Mutations in a nanobody against a gammaproteobacterial carrier domain

The target is a carrier domain-containing protein from Gammaproteobacteria.

Target sequence: MTQLNAILVANKIKEIISERLDLDIPISGINETAGLASEVGVDSIGFIELKFQCEEEFKIQIDEEEFVPEHFFSVHTLSSFIIEKSGALQQ

Starting nanobody, numbered sequentially along the chain: QVQLVETGGGLVQAGGSLRLSCAASGRTISTFDMAWFRQAPGTEREFVALISKRGRTLYADSVKGRFVISRDNDKNMAYLQMNSLKSEDTAIYYCGASDVILLGGVFRPESYQYWGQGTQVTVSS

Predicted structure:
């Protein structure tokens, strides 16, 4: 309903990655532009869980054609996608 | 190049158990996601289970609680322990492998780079 704050969205994504994907990485170790697969170490199951956690946290539905590397490359690209998706739903 | 060979299939009565093995050669599986798919006559190849390179597991709803996927990177093997077998489990079981991140492609057979020849599992009533 309200427009999501980019800082809050990015921080929540880092929290999910750090605490809910069974990665041994602190939030402070997650660079917003780092590749989630190549640098942060999110595996294939981790991406599926990240998708579900984002859907729950941000009250959106991520379609199969949206579950792609372009959107899930980094915290930055994912937060941008979530914000745009949330704005589209309000319109 | 990776080559995969499945073993352990056979005929078993309903309620019984089988353990499938997937032997890999050519490269170590330590950097691979390993999966089992199955195909019954007249159907598409369907996802059964995945074990990620980090050892995390994912199961199709139809096998959850009955099947256990595992890996032994030192022996270059993946396994599927199948318990409480039902006639609906009758199929050719295929071992698949991928060293790239699949996102939603985890569930699609065309996303995996390497496949074995399959092993038949037949569950009689």
């Amino acid at each position: 309903m309200t427009q999501l704050n980019a800082i809050l969205v990015a921080n929540k994504i880092k929290e999910i990655i750090s605490e809910r994907l069974d990665l041994d990485i602190p939030i402070s170790g997650i660079n917003e532009t780092a590749g989630l697969a190549s640098e942060v170490g999110v595996d294939s199951i981790g991406f599926i869980e990240l998708k579900f956690q984002c859907e729950e946290e941000f009250k959106i539905q991520i379609d199969e054609e949206e579950f792609v590397p372009e959107h899930f490359f980094s915290v930055h690209t994912l937060s941008s996608f979530i914000i745009e998706k949330s704005g589209a739903l309000q319109q | 190049q990776v080559q995969l060979v499945e073993t352990g299939g056979g005929l078993v009565q309903a309620g019984g158990s089988l353990r499938l093995s997937c032997a890999a050669s050519g490269r170590t599986i330590s950097t691979f996601d390993m999966a089992w798919f199955r195909q019954a006559p007249g159907t598409e190849r369907e996802f059964v289970a995945l074990i990620s390179k980090r050892g995390r597991t994912l199961y199709a709803d139809s096998v959850k609680g009955r099947f256990v996927i595992s890996r032994d990177n030192d022996k270059n093997m993946a396994y599927l322990q199948m318990n409480s077998l039902k006639s609906e489990d009758t199929a050719i079981y295929y071992c698949g492998a991928s060293d790239v991140i699949l996102l939603g492609g985890v569930f699609r057979p065309e996303s995996y780079q390497y496949w074995g020849q399959g092993t038949q599992v037949t569950v009689s009533s």

All structures here are predicted, and the binding outcomes are computed from them rather than measured.

Is the design with binder Lys53 to Asn predicted to bind the target worse than the starting nanobody? No, it is predicted to bind better. Lys53, in the CDR2 loop, has no consistent contact with the target, and Asn53 only grazes target Asp43. So light a contact does not explain the gain. Asn53 is carried forward.

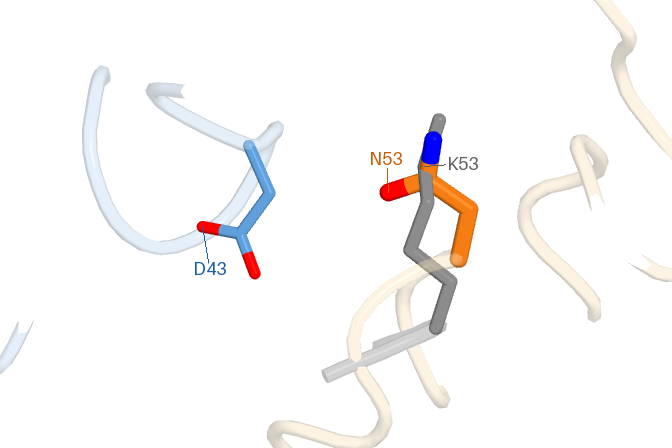
Binder Lys53 to Asn beside target Asp43, with the old side chain gray, the new one orange and target residues blue. Only one of the repeated predictions is pictured each time, with dashes for its possible hydrogen bonds; the text follows the consensus of the predictions, so the two can differ.

Does binder Asp33 to Ile leave the target more firmly bound, in prediction, than the best design so far does? No, far less firmly. Asp33 in CDR1 hydrogen bonds to target Ser44, which the hydrocarbon side chain of isoleucine cannot do. The mutant cannot be placed reliably on the target, so loss of that bond is a plausible cause only. Asp33 stays.

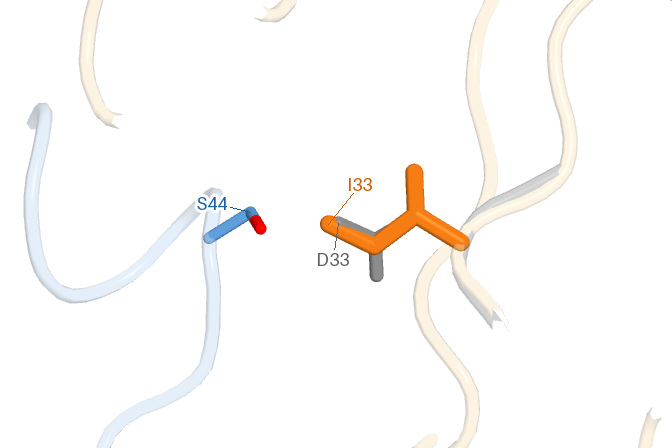
Binder Asp33 to Ile near target Ser44, with the mutant laid onto the earlier design's pose.

Should binder Ser52 to Thr be considered a downgrade from the best design so far? No, it is predicted to be essentially a lateral move. Ser52 in CDR2 rests against target Asp43 and hydrogen bonds to it. Threonine keeps the hydroxyl and these contacts, and also reaches target Ile45, with no evident benefit. Ser52 is retained.

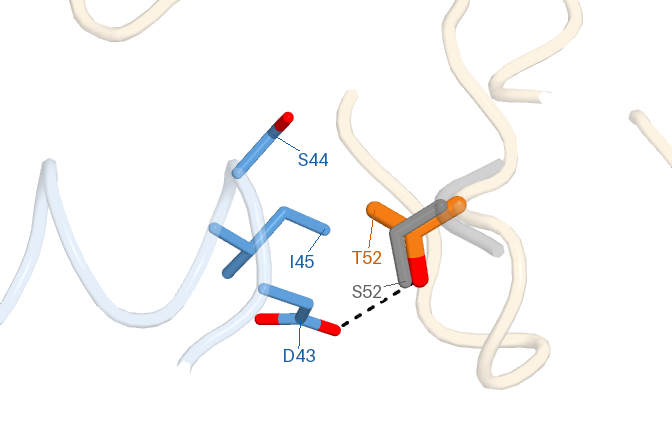
Binder Ser52 to Thr with target Asp43, Ser44 and Ile45.

How does binder Arg56 to Val alter the interaction with the target? The predicted interaction is greatly diminished relative to the best design so far. Arg56 in CDR2 forms a salt bridge with target Asp43, hydrogen bonds to the backbone of target Leu21 and lies against target Ile45. Short, uncharged valine keeps only the Ile45 contact, suggesting that arginine's reach and charged tip matter here. Arg56 stays.

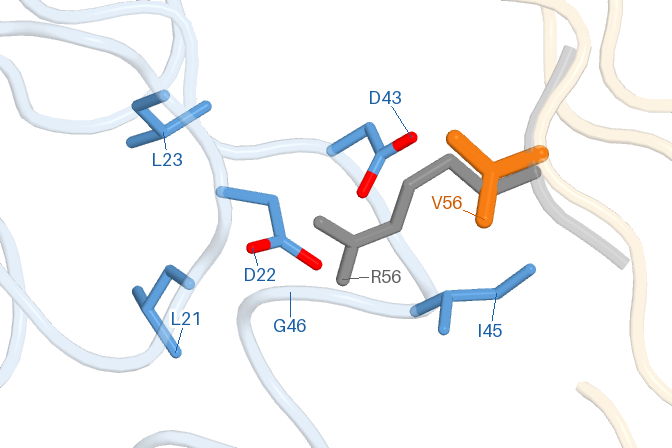
Binder Arg56 to Val with target residues including Leu21, Asp43 and Ile45.

Which better describes the design with binder Leu102 to Phe: a stronger predicted binder than the best design so far, or a weaker one? A much weaker one. Either residue at this CDR3 position only brushes target Ser44. Elsewhere, binder Phe107 loses contact with target Ile48. The bulky ring may disturb the loop, but the contacts do not account for so large a drop. Leu102 is kept.

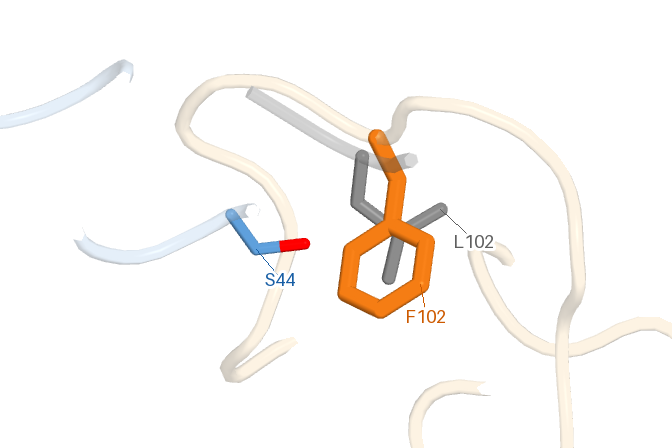
Binder Leu102 to Phe beside target Ser44.

Is the design with binder Gly104 to Ser expected to bind worse than the best design so far? No, it is about equivalent. Gly104 in CDR3 hardly meets target Phe67, whereas serine lies against target Glu64 and Phe67 and hydrogen bonds to their backbones. Meanwhile binder Leu58 leaves target Ile45, and binder Phe107 leaves target Ile48, so gains and losses may cancel. Gly104 remains.

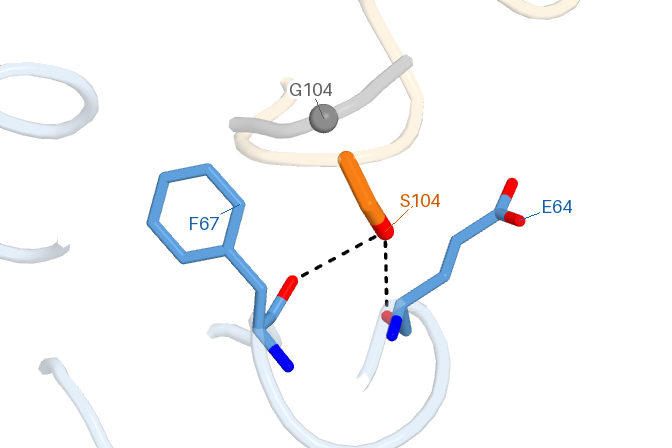
Binder Gly104 to Ser with target Glu64 and Phe67.

Do binder Leu50 to Pro and Arg56 to Phe together hold the target more firmly than the best design so far? No, the modelled hold is less firm. In CDR2, proline retains little of leucine's contact with target Ile45. Phe56 lies against target Asp22, Asp43 and Ile45, but cannot supply arginine's salt bridge or hydrogen bond. Binder Ser52 gains contact with Ile45, and the backbone of binder Leu102 bonds to target Ser44, apparently without making up the difference. Either mutation could be responsible, and neither is kept.

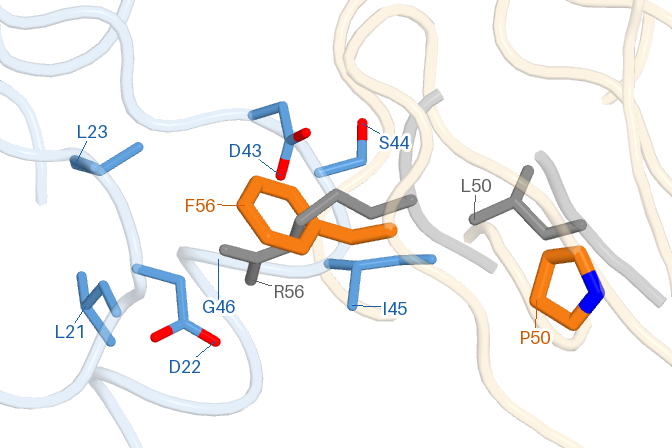
Binder Leu50 to Pro and Arg56 to Phe with target residues including Asp22, Asp43 and Ile45.

Would binder Arg54 to Lys with Leu103 to Ile count as a downgrade from the best design so far? No, it is a large predicted upgrade. In CDR2, Lys54 keeps arginine's contact with target Asp43 and also settles against target Gly41, hydrogen bonding to its backbone. In CDR3, Ile103 stays on the hydrophobic patch of target Phe47, Phe67 and Pro69, trading target Val68 for Phe72. Both mutations preserve chemistry while changing shape, so a closer fit is a reasonable inference, though their effects cannot be separated.

Other contacts shift too. Binder Arg56 reaches target Leu23, binder Ile101 reaches target Ala37, and the binder Leu102 backbone bonds to target Ser44, while binder Phe107 parts from target Ile48. Lys54 and Ile103 are carried forward.

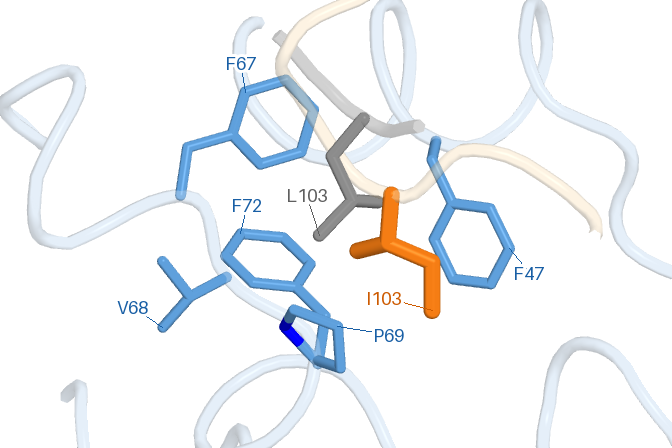
Binder Leu103 to Ile among target Phe47, Phe67, Val68, Pro69 and Phe72.

How do binder Arg56 to Ile and Thr57 to Ile, both in CDR2, alter the interaction? In prediction it is diminished compared with the best design so far. Ile56 still meets target Ile45, but loses arginine's links to target Leu21, Leu23 and Asp43. Position 57 only skims Ile45 before and after. Packing also lapses between binder Ser52 and target Asp43, and between binder Lys54 and target Gly41. The earlier valine result makes the missing arginine the likelier cause. Both mutations are dropped.

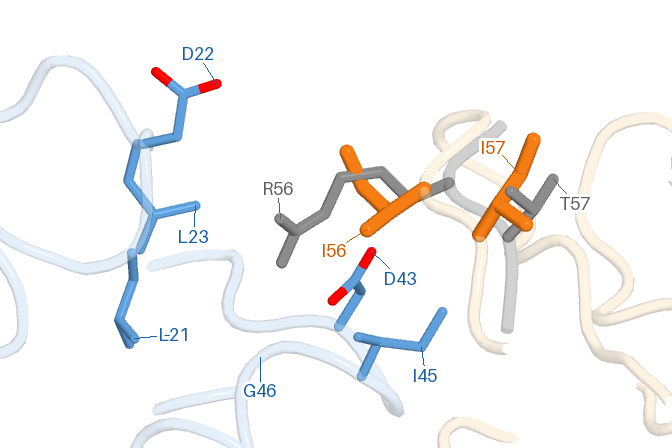
Binder Arg56 to Ile and Thr57 to Ile with target residues including Leu21, Leu23, Asp43 and Ile45.

Does binder Gly105 to Pro give a stronger or a weaker predicted binder than the best design so far? A weaker one. Gly105 in CDR3 makes no lasting contact, while proline rests on target Glu64. However, the binder Leu102 backbone loses its bond to target Ser44, and binder Ile103 loses target Phe67. Proline restricts the backbone and may pull the neighboring residues out of position. Gly105 stays.

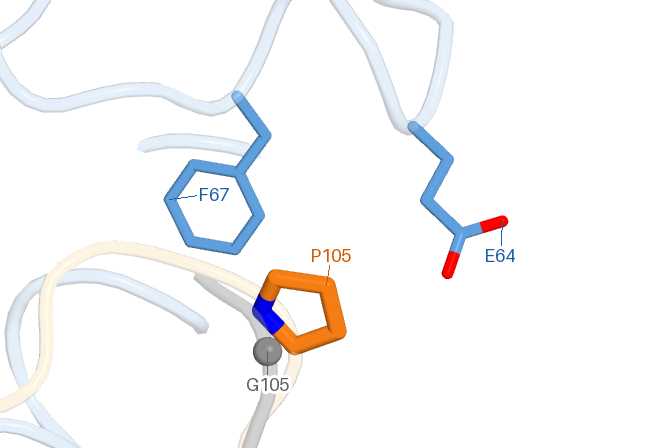
Binder Gly105 to Pro with target Glu64 and Phe67.

Is the design with binder Asp33 to Gln and Val106 to Leu predicted to bind worse than the best design so far? Yes, far worse. Gln33 still hydrogen bonds to target Ser44. Leu106 in CDR3 keeps valine's contact with target Ile48 and adds Ser44, and binder Ile103 gains target Val68. These contacts do not explain the decline, although longer side chains might crowd Ser44, or aspartate's charge might matter. Neither mutation is kept.

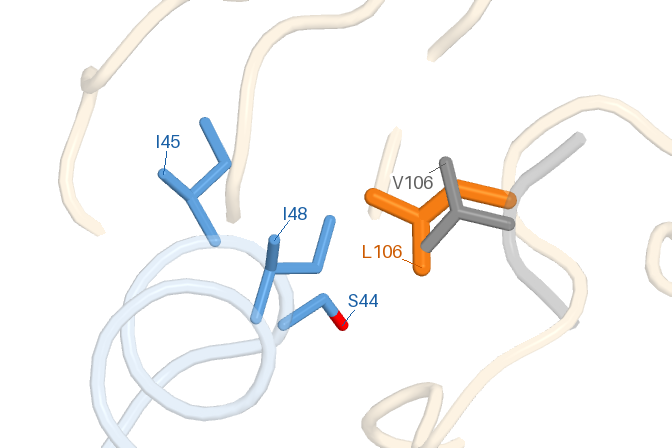
Binder Val106 to Leu with target Ser44, Ile45 and Ile48.

With binder Ile103 to Phe and Val106 to Ala, is the target expected to be bound more firmly than by the best design so far? No, much less firmly. Phe103 covers the same hydrophobic patch as isoleucine, plus target Val68, but small Ala106 scarcely reaches target Ile48. Binder Lys54 also loses its hydrogen bond to target Gly41. Too much bulk at 103, too little at 106, or both could be at fault. Ile103 and Val106 remain.

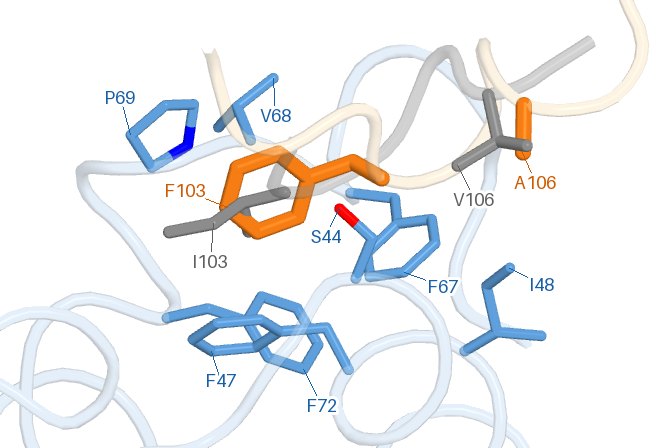
Binder Ile103 to Phe and Val106 to Ala with target residues including Phe47, Ile48, Phe67 and Phe72.

Should binder Ser52 to Asn with Gly104 to Ala be considered a downgrade from the best design so far? Yes, a large predicted downgrade. Asn52 hydrogen bonds to target Ser44 as well as Asp43, and Ala104 turns a faint touch into packing against target Phe67 and Val68. Binder Arg56 gains packing with target Asp43, as does binder Phe107 with target Ile48. Yet binder Asp33 loses its bond to Ser44, Arg56 loses its bond to target Leu21, and binder Lys54 no longer rests on target Gly41. Asparagine may upset this polar network, but alanine cannot be cleared. Both are discarded.

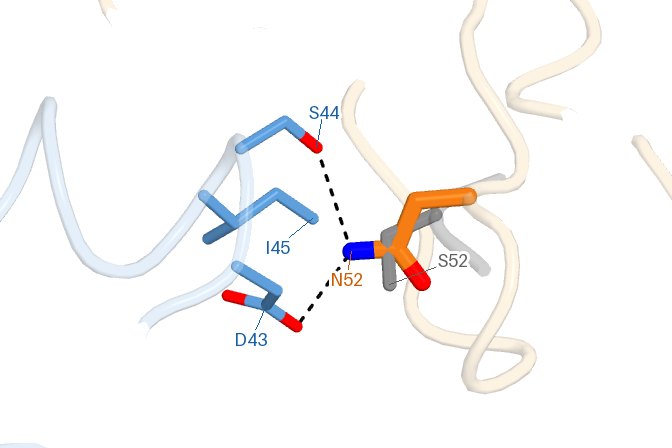
Binder Ser52 to Asn with target Asp43, Ser44 and Ile45.

How do binder Thr31 to Ser and Phe107 to Met alter the interaction? The computed interaction is enhanced over the best design so far. Neither position 31 in CDR1 nor position 107 in CDR3 touches the target consistently, before or after. Binder Ile103 gains target Val68, while binder Leu58 leaves target Ile45 and the binder Leu102 backbone loses its bond to target Ser44. These shifts offer no clear explanation. Ser31 and Met107 are carried forward together.

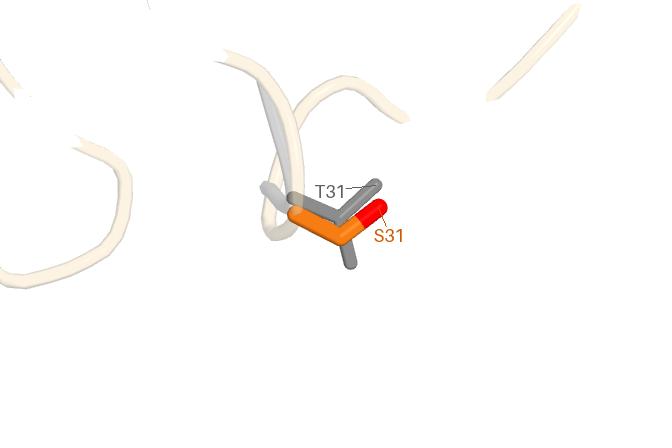
Binder Thr31 to Ser, with no target residue close enough to be drawn.

Which describes the design with binder Arg56 to Leu and Leu102 to Pro: a stronger predicted binder than the best design so far, or a weaker one? A far weaker one. No dependable bound arrangement emerges, so the new contacts are unknown. Leucine cannot reproduce arginine's salt bridge to target Asp43 or its bond to target Leu21. Leu102 only grazes target Ser44 and Phe47, but proline there could reshape CDR3. Neither mutation is retained.

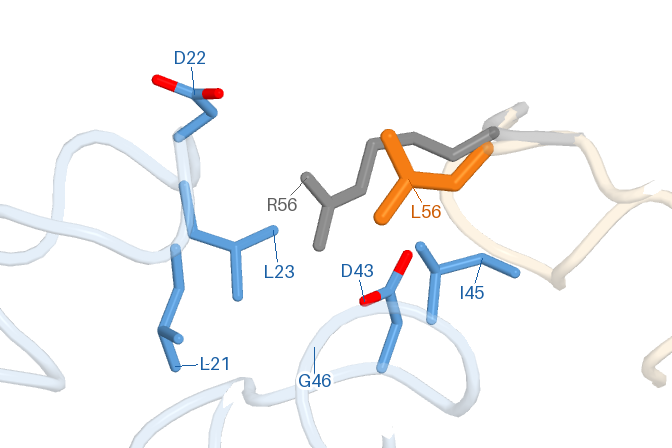
Binder Arg56 to Leu near target Leu21, Leu23, Asp43 and Ile45, with the mutant laid onto the earlier design's pose.

Is the design with binder Lys54 to Arg and Ile103 to Phe modelled as binding worse than the best design so far? Yes, much worse. Arg54 lies against target Leu23 and Asp43 but lacks lysine's hydrogen bond and packing with target Gly41. Phe103 touches the same target residues as isoleucine. Binder Leu50 gains target Ile45 and the binder Leu102 backbone regains target Ser44, while binder Arg56 loses Leu23. Both designs containing Phe103 fare badly and lose the Gly41 bond, but neither tests that mutation alone. Lys54 and Ile103 stay.

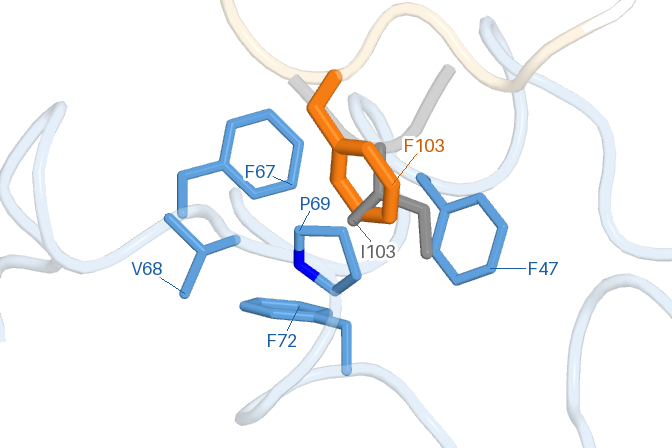
Binder Ile103 to Phe among target Phe47, Phe67, Val68, Pro69 and Phe72.

The best design overall carries Thr31 to Ser, Lys53 to Asn, Arg54 to Lys, Leu103 to Ile and Phe107 to Met. It is predicted to bind far better than the starting nanobody, with a confidently modelled interface.

Final sequence: QVQLVETGGGLVQAGGSLRLSCAASGRTISSFDMAWFRQAPGTEREFVALISNKGRTLYADSVKGRFVISRDNDKNMAYLQMNSLKSEDTAIYYCGASDVILIGGVMRPESYQYWGQGTQVTVSS

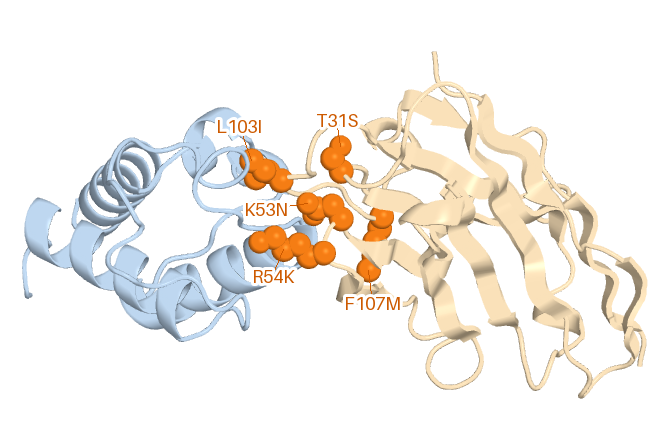
The whole final complex, with the target pale blue, the binder pale orange and side chains that differ from the start as orange spheres.

The predictions favor a polar network around target Asp43 and Ser44. Binder position 33 suits aspartate, bonding to Ser44, and position 52 suits a small hydroxyl side chain, serine or threonine, bonding to Asp43. Binder Arg56 supplies the salt bridge to Asp43 and reaches the target Leu21 backbone, and every design with a hydrophobic replacement there fares worse. Binder Lys54, favored together with Ile103, adds a bond to the target Gly41 backbone.

In CDR3, the predictions favor branched aliphatic side chains: binder Ile101 against target Ala37, Asp43 and Phe47, binder Ile103 on the patch around target Phe47, Phe67 and Phe72, and binder Val106 against target Ile48. Binder Asn53 and the pair Ser31 and Met107 are also favored despite little direct contact.

They disfavor isoleucine at binder position 33, phenylalanine at 102 and proline at 105. Binder Gln33, Pro50, Asn52, Pro102, Phe103, Ala104 and a larger or smaller residue at 106 are suspect, though each appears only alongside another mutation. Added contacts alone do not reliably improve predicted binding, particularly when existing hydrogen bonds are lost in exchange.